The target is HsaB, the reductase subunit of a flavin-dependent monooxygenase.

Target sequence: MSLSSTAIEPLRFREALGHYASGITVITTHLEDEPIGFTCQSFHSVSMSPPLVSFSVMSSSGSYPKIRQAGRFAVNILSDEQVRISKQFARRGTDKWHEVEWRESPLGNPIIAGSLHWLDCEIYAEHAAGDHLIVIGEVKALNLQEAAATQPLLYYKGQYRNIAEHCEA

Starting nanobody, numbered sequentially rather than by an antibody scheme: DVQLVESGGGLVQPGGSLRLSCVASGFTISSYYMGWVRQAPGKGLEWVSEISPSGSTDYADSVKGRFAISRDNAKNTLYLQMNRLKPEDTAVYYCARGEDELFEDFYAGQGTQVTVSS

The predicted pose of the binder on its target:
Amino acid sequence: MSLSSTAIEPLRFREALGHYASGITVITTHLEDEPIGFTCQSFHSVSMSPPLVSFSVMSSSGSYPKIRQAGRFAVNILSDEQVRISKQFARRGTDKWHEVEWRESPLGNPIIAGSLHWLDCEIYAEHAAGDHLIVIGEVKALNLQEAAATQPLLYYKGQYRNIAEHCEA
Amino acid sequence: DVQLVESGGGLVQPGGSLRLSCVASGFTISSYYMGWVRQAPGKGLEWVSEISPSGSTDYADSVKGRFAISRDNAKNTLYLQMNRLKPEDTAVYYCARGEDELFEDFYAGQGTQVTVSS
């Protein structure tokens, strides 16, 4: 009995995964007076004790080597008013920090103004997984900001989405 | 399966124009963020331009007003019109499809060389 040699087609795989809606984050660090950041969709919770979170990043990432060198990062959870921020931090080779207001976290990581919330992390572990690295961060500080009227930025089927508002006339 | 084939590069004098083409197969380009990135000699990749599924366009400051991105959905082809070319535009130009948000992770073709010199 022969096993099939048919592989999962990448486009079909991407399409299937696109049905899993997510928020959007910007992962940031500060290395030797240089702010570093990139847009990340792959954020997840991992553990309560210790408090761990994760993201994945391509092994070829331009940003992650600097984050690894710093050993720490912040997770900036984006609001629905921050599509510009999301796009700007996804664009390699540009001035990602142009007109971006930020302040330092307790660990010295950039916290982007207007973010819903943030998590301040130290790198806990890193695991190779195919063409990606899974990065685990231990949360050392966090803040739930007073942006109660602001809603999260969502991503679904390759497009930005907002939480729907139900109003009955 | 998925392929992106760039063409239209070449040698051109400063101030000249070129039109790059990218024929896509294995997917529908209007369903994705599509764009162009370039790599000058000895430099890293630089995002140049993108077009969203809805047709909204955006450009790097260094090319704004000189380059125009467009697509022909019937031919599944992406274009980059490059006008008033400068020696600084010399690079390999790659057609790119965004896998998540465009240009943090992307799938790209083999590229086409653009050389701007007298």

All structures and binding effects described here are computed predictions, not measurements.

The first step changes the binder's aspartate 58 to tryptophan and phenylalanine 103 to aspartate. Asp58 forms a salt bridge with target Arg91, while Phe103 grazes target Ala90 and Arg92. The variant is predicted to bind more weakly and is dropped. It cannot be placed reliably on the target; losing the salt bridge may contribute.

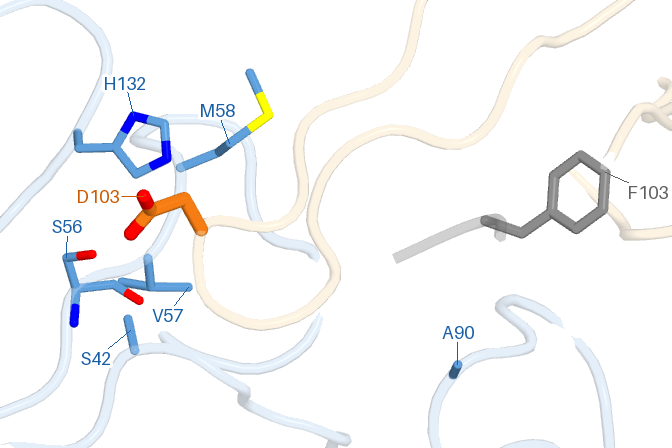
Phenylalanine 103 to aspartate near target Met58, Ala90 and His132, with the old side chain gray, the new one orange and target residues blue. Throughout, dashed lines are the polar contacts of just the one model drawn; a bond that most other predictions lack is treated as absent in the text.

Next, tyrosine 32 goes to glutamate and glutamate 101 to phenylalanine. Tyr32 brushes target Leu11, and Glu101 packs against and hydrogen-bonds to target Tyr160. The pair is predicted to boost binding, giving the best design so far. Glu32 rests on target Gly158, though near the like charge of target Glu15, and Phe101 only skims target Ala90. The gain may arise elsewhere: binder Val2, Leu45 and Glu50 pick up target Arg12, Arg92 and Lys87, respectively, although binder Glu104 loses a backbone hydrogen bond.

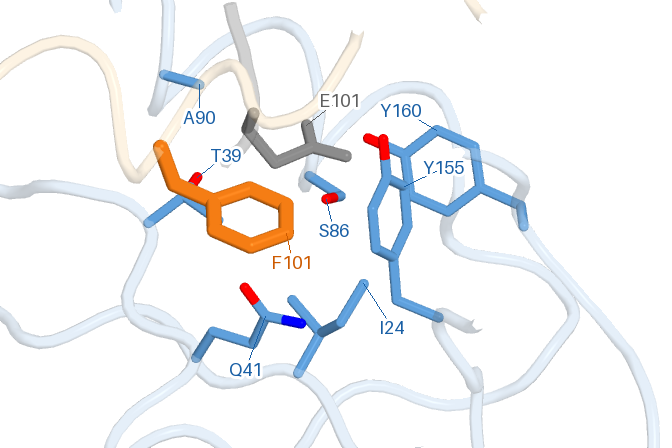
Glutamate 101 to phenylalanine, with target Ile24, Ala90, Tyr155 and Tyr160.

On that background come tyrosine 33 to tryptophan, proline 53 to leucine and aspartate 100 to glycine. Tyr33 lies against target Lys87 and Tyr160, Pro53 meets target Gln159, and Asp100 has no persistent partner. This design is predicted to bind more tightly, and all three changes are kept.

The binder shifts. Trp33 packs against target Tyr160 and hydrogen-bonds to Tyr155 and the Gly158 backbone, Leu53 covers that same glycine, and Gly100 makes only glancing contact. Binder Glu32 and Asp58 gain salt bridges to target Arg14 and Lys87, respectively, although binder Arg97 also nears Arg14. Binder Phe101 now sits among target Ile24, Thr39, Gln41, Tyr155 and Tyr160. The larger ring and flexible glycine may allow a closer fit, but their contributions cannot be separated.

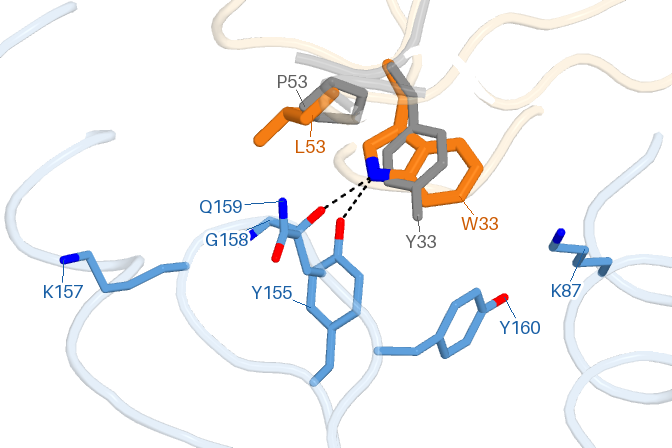
Tyrosine 33 to tryptophan and proline 53 to leucine, beside target Tyr155, Gly158 and Tyr160.

The following step takes isoleucine 29 to phenylalanine and leucine 102 to serine. Ile29 has no stable contact with the target, whereas Leu102 leans on target Thr39. Together they are predicted to be strongly deleterious, and no dependable binding mode emerges. Either lost packing at 102 or a loop disturbed by extra bulk at 29 could be responsible.

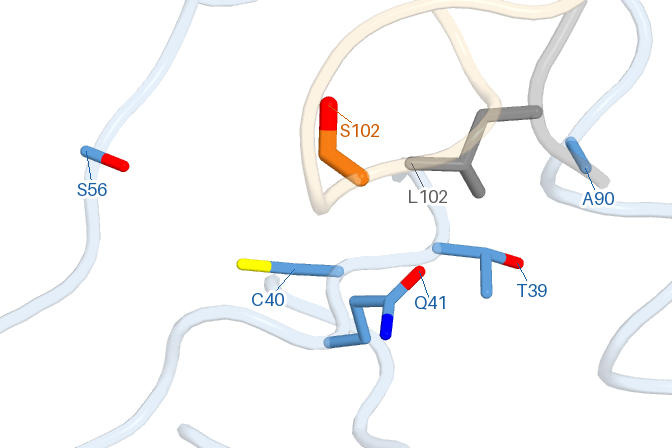
Leucine 102 to serine, shown near target Thr39, Gln41 and Ala90.

Returning to the best design so far, serine 54 goes to leucine, phenylalanine 101 to valine and glutamate 104 to aspartate. Ser54 grazes target Gln159, and Phe101 fills its tyrosine-lined pocket. Glu104 engages the target's Phe38 by packing, Ser63 and Ala90 by hydrogen bonds, and Lys96 by a salt bridge. Predicted binding diminishes sharply, leaving the placement uncertain. Valine may underfill the pocket, and aspartate may fall short of glutamate's partners.

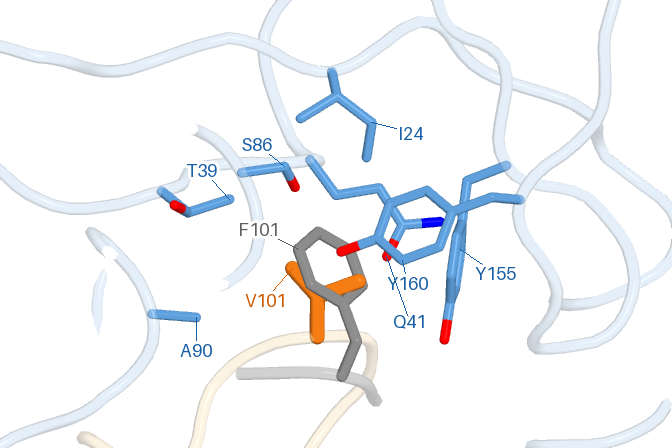
Phenylalanine 101 to valine among target Ile24, Thr39, Tyr155 and Tyr160.

Another step changes aspartate 58 to isoleucine, glutamate 99 to aspartate and aspartate 105 to arginine. Asp58 pairs with target Lys87 and Arg91, Glu99 skims target Met58 and His132, and Asp105 rests on target Met58 and Ser61. The result is predicted to bind far more weakly, with no trustworthy orientation. Removing two acids and adding a base probably suits this positively charged surface poorly.

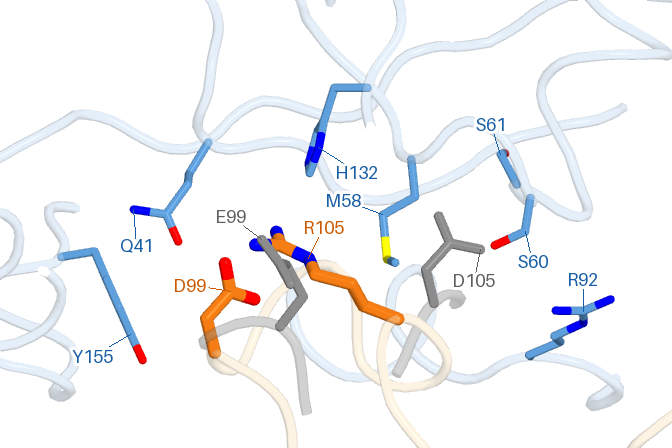
Aspartate 105 to arginine and glutamate 99 to aspartate, near target Met58, Arg92 and His132.

Then come leucine 53 to asparagine and phenylalanine 106 to tryptophan. Leu53 contacts target Gly158, and Phe106 lies against target Arg92. These changes are predicted to diminish binding greatly. Without a reliable complex, one can only suspect that asparagine packs less well or that tryptophan crowds its site.

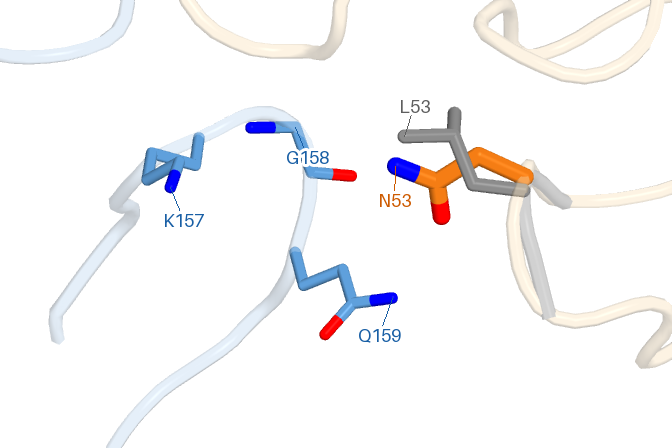
Leucine 53 to asparagine beside target Lys157, Gly158 and Gln159.

The next step combines glycine 98 to aspartate, glutamate 99 to arginine and aspartate 105 to serine. Gly98 has no regular partner, Glu99 brushes target Met58 and His132, and Asp105 contacts target Met58 and Ser61. Much weaker binding is predicted. Asp98 does form a salt bridge with target Arg14, Arg99 grazes target Ala90 and Tyr155, and Ser105 stays on target Met58. But the binder moves, losing packing at Trp33 and Leu53 and the link from Asp58 to target Lys87. These losses apparently outweigh the new ion pair.

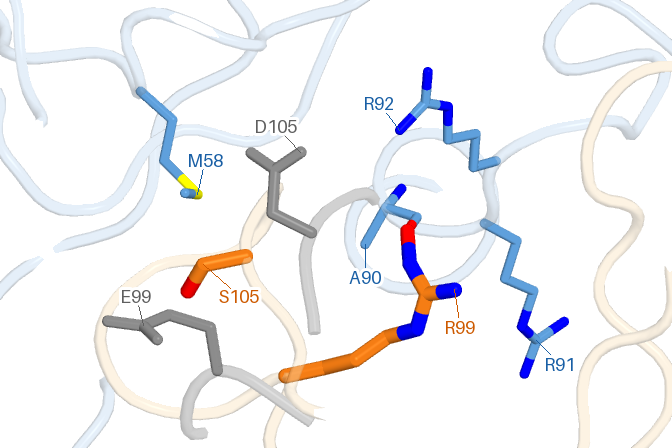
Glutamate 99 to arginine and aspartate 105 to serine, with target Met58, Ala90 and Arg92.

Isoleucine 29 to phenylalanine now appears with serine 52 to asparagine. Neither original residue touches the target consistently. The combination is predicted to be highly deleterious and yields no convincing placement. Contacts do not explain this, though Phe29 is shared with an earlier setback.

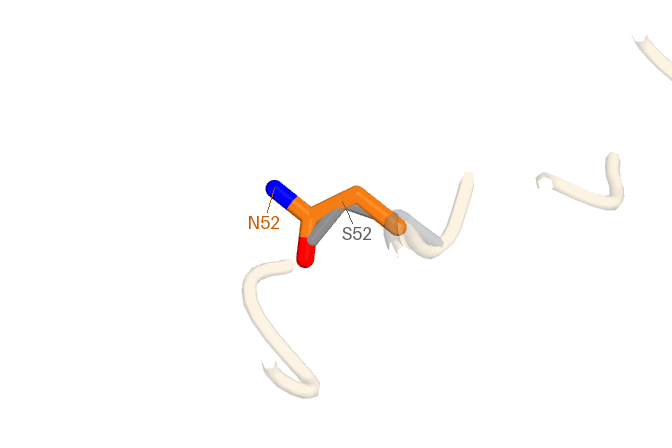
Serine 52 to asparagine, with no target residue close enough to draw.

In the next variant, tryptophan 33 goes to tyrosine and phenylalanine 101 to glutamate. Both original rings engage target Tyr155 and Tyr160. Restoring these starting residues is predicted to diminish binding severely, and the complex is poorly defined. A charge in the pocket would probably be costly to desolvate, and tyrosine may not reproduce tryptophan's hydrogen bonds.

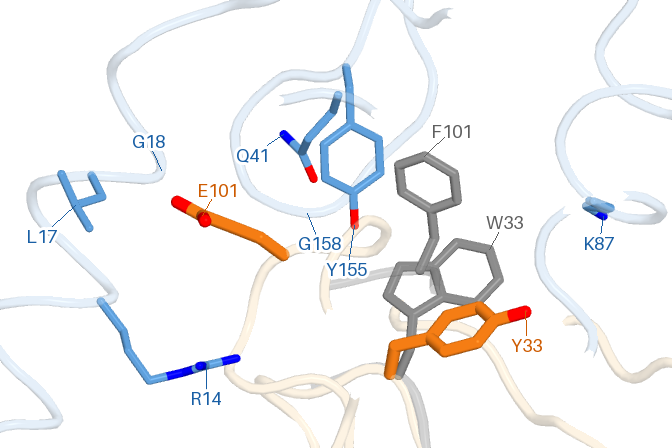
Phenylalanine 101 to glutamate and tryptophan 33 to tyrosine, with target Arg14, Tyr155 and Gly158.

Aspartate 58 to tyrosine, leucine 102 to tryptophan and aspartate 105 to asparagine follow. Asp58 bridges target Lys87 and Arg91, Leu102 meets target Thr39, and Asp105 sits on target Met58 and Ser61. This variant is predicted to bind much more weakly and has no credible docking position. Lost negative charge is again a plausible cause, perhaps compounded by bulk at 102.

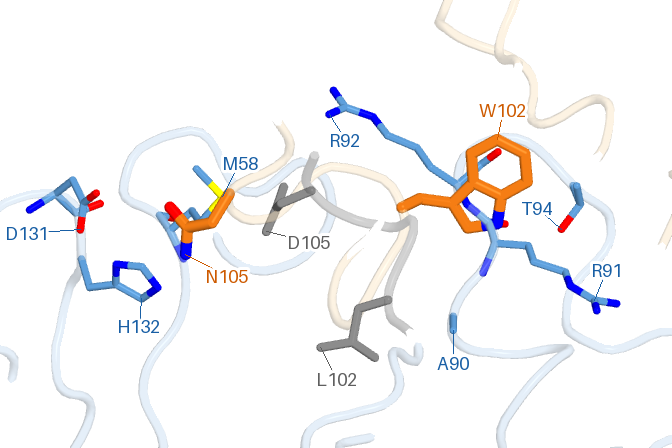
Leucine 102 to tryptophan and aspartate 105 to asparagine, near target Met58, Ala90 and Arg92.

Still from the same design, phenylalanine 101 goes to leucine and aspartate 105 to tyrosine. Phe101 occupies the pocket, and Asp105 touches target Met58 and Ser61. The pair is predicted to be deleterious. The binder repositions: Leu101 moves to target Arg14 and Leu17, while Tyr105 lies on target Arg91 and makes a backbone hydrogen bond with Ala90. Binder Asp58 loses its bridge to target Arg91, and the new contacts seem not to repay that loss and the departure of residue 101 from the pocket.

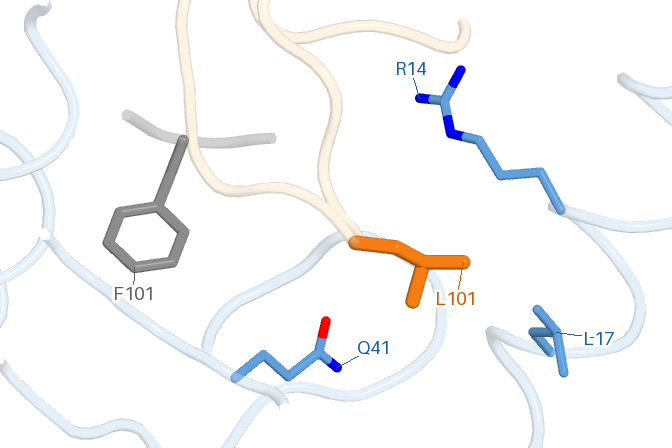
Phenylalanine 101 to leucine, with target Arg14, Leu17 and Gln41.

The next step pairs serine 52 to asparagine with leucine 102 to serine. Ser52 lacks a steady partner, and Leu102 rests on target Thr39. The combination is predicted to be beneficial and becomes the best design so far. Asn52 also lacks a steady partner and Ser102 merely brushes target Ala90, so their contacts do not explain the gain. Each earlier fared badly alongside Phe29, which points to that phenylalanine as the likely liability.

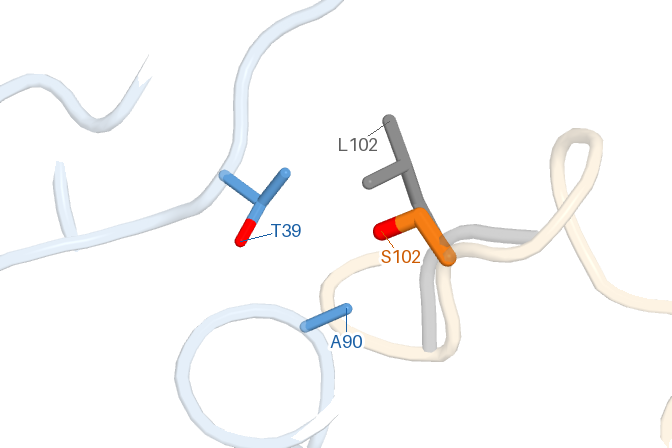
Leucine 102 to serine beside target Thr39 and Ala90.

From there, tryptophan 33 goes to tyrosine, leucine 53 to proline and phenylalanine 101 to isoleucine. Trp33 holds target Tyr155, Gly158 and Tyr160, Leu53 covers the glycine, and Phe101 fills the pocket. The design is predicted to bind more weakly and is set aside. Tyr33 packs against target Tyr155 without the hydrogen bonds, and Pro53 scarcely reaches target Gly158. Ile101 stays in the pocket but loses target Ala90 and switches its backbone hydrogen bond from target Tyr155 to Gln41. The smaller side chains probably fit less completely.

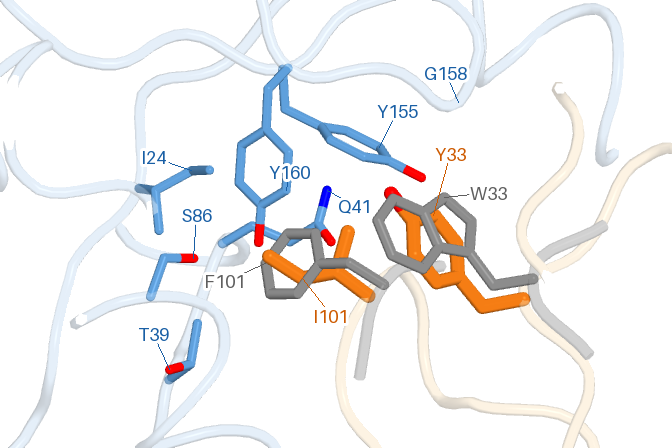
Phenylalanine 101 to isoleucine and tryptophan 33 to tyrosine, among target Gln41, Tyr155 and Tyr160.

Phenylalanine 101 to leucine is then tried with glutamate 104 to leucine. Phe101 sits in its pocket, while Glu104 contacts target Phe38, Ser63, Ala90, Arg92 and Lys96. Binding is predicted to diminish drastically, with no reliable arrangement. Leucine cannot supply the carboxylate's salt bridge or hydrogen bonds, which likely adds to the cost of removing the ring.

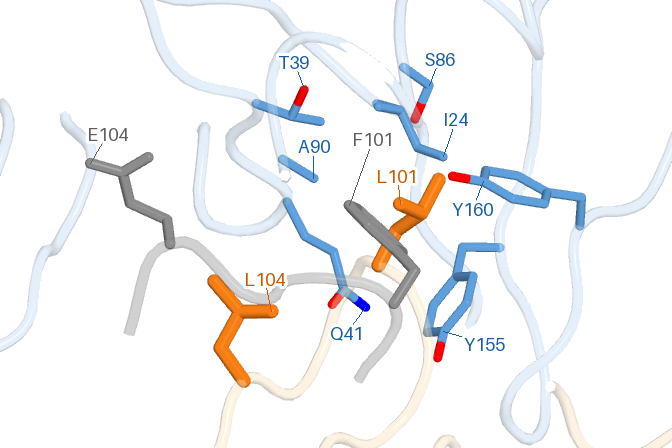
Phenylalanine 101 to leucine and glutamate 104 to leucine, with target Thr39, Ala90 and Tyr155.

The best design overall carries Glu32, Trp33, Asn52, Leu53, Gly100, Phe101 and Ser102. It has a confidently modelled interface and is predicted to bind far more tightly than the starting nanobody.

Final sequence: DVQLVESGGGLVQPGGSLRLSCVASGFTISSEWMGWVRQAPGKGLEWVSEINLSGSTDYADSVKGRFAISRDNAKNTLYLQMNRLKPEDTAVYYCARGEGFSFEDFYAGQGTQVTVSS

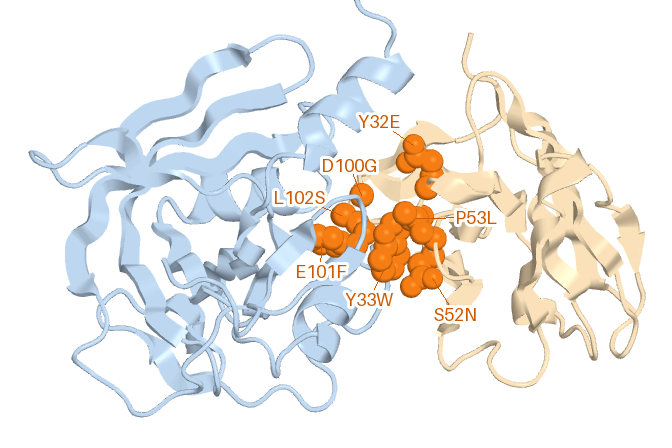
The final complex, with the target pale blue, the binder pale orange and side chains that differ from the start as orange spheres.

Against HsaB, the predictions favor large aromatics at binder positions 33 and 101, with tryptophan against target Tyr155 and Tyr160 and phenylalanine in the adjoining pocket, plus leucine at 53 over target Gly158. They also favor acids facing the target's basic residues: Glu32 for Arg14, Glu50 for Arg91, Asp58 for Lys87 and Arg91, Asp105 for Arg92, and the long Glu104 for Lys96 and nearby Ser63. Binder Leu45, Trp47 and the Phe103 backbone grip the target loop around Arg92, while position 102 can be small and polar. Since the changes came in groups, individual preferences remain inferences, but the predictions argue against shrinking the aromatics, removing the acids at 58, 104 or 105, or placing phenylalanine at 29.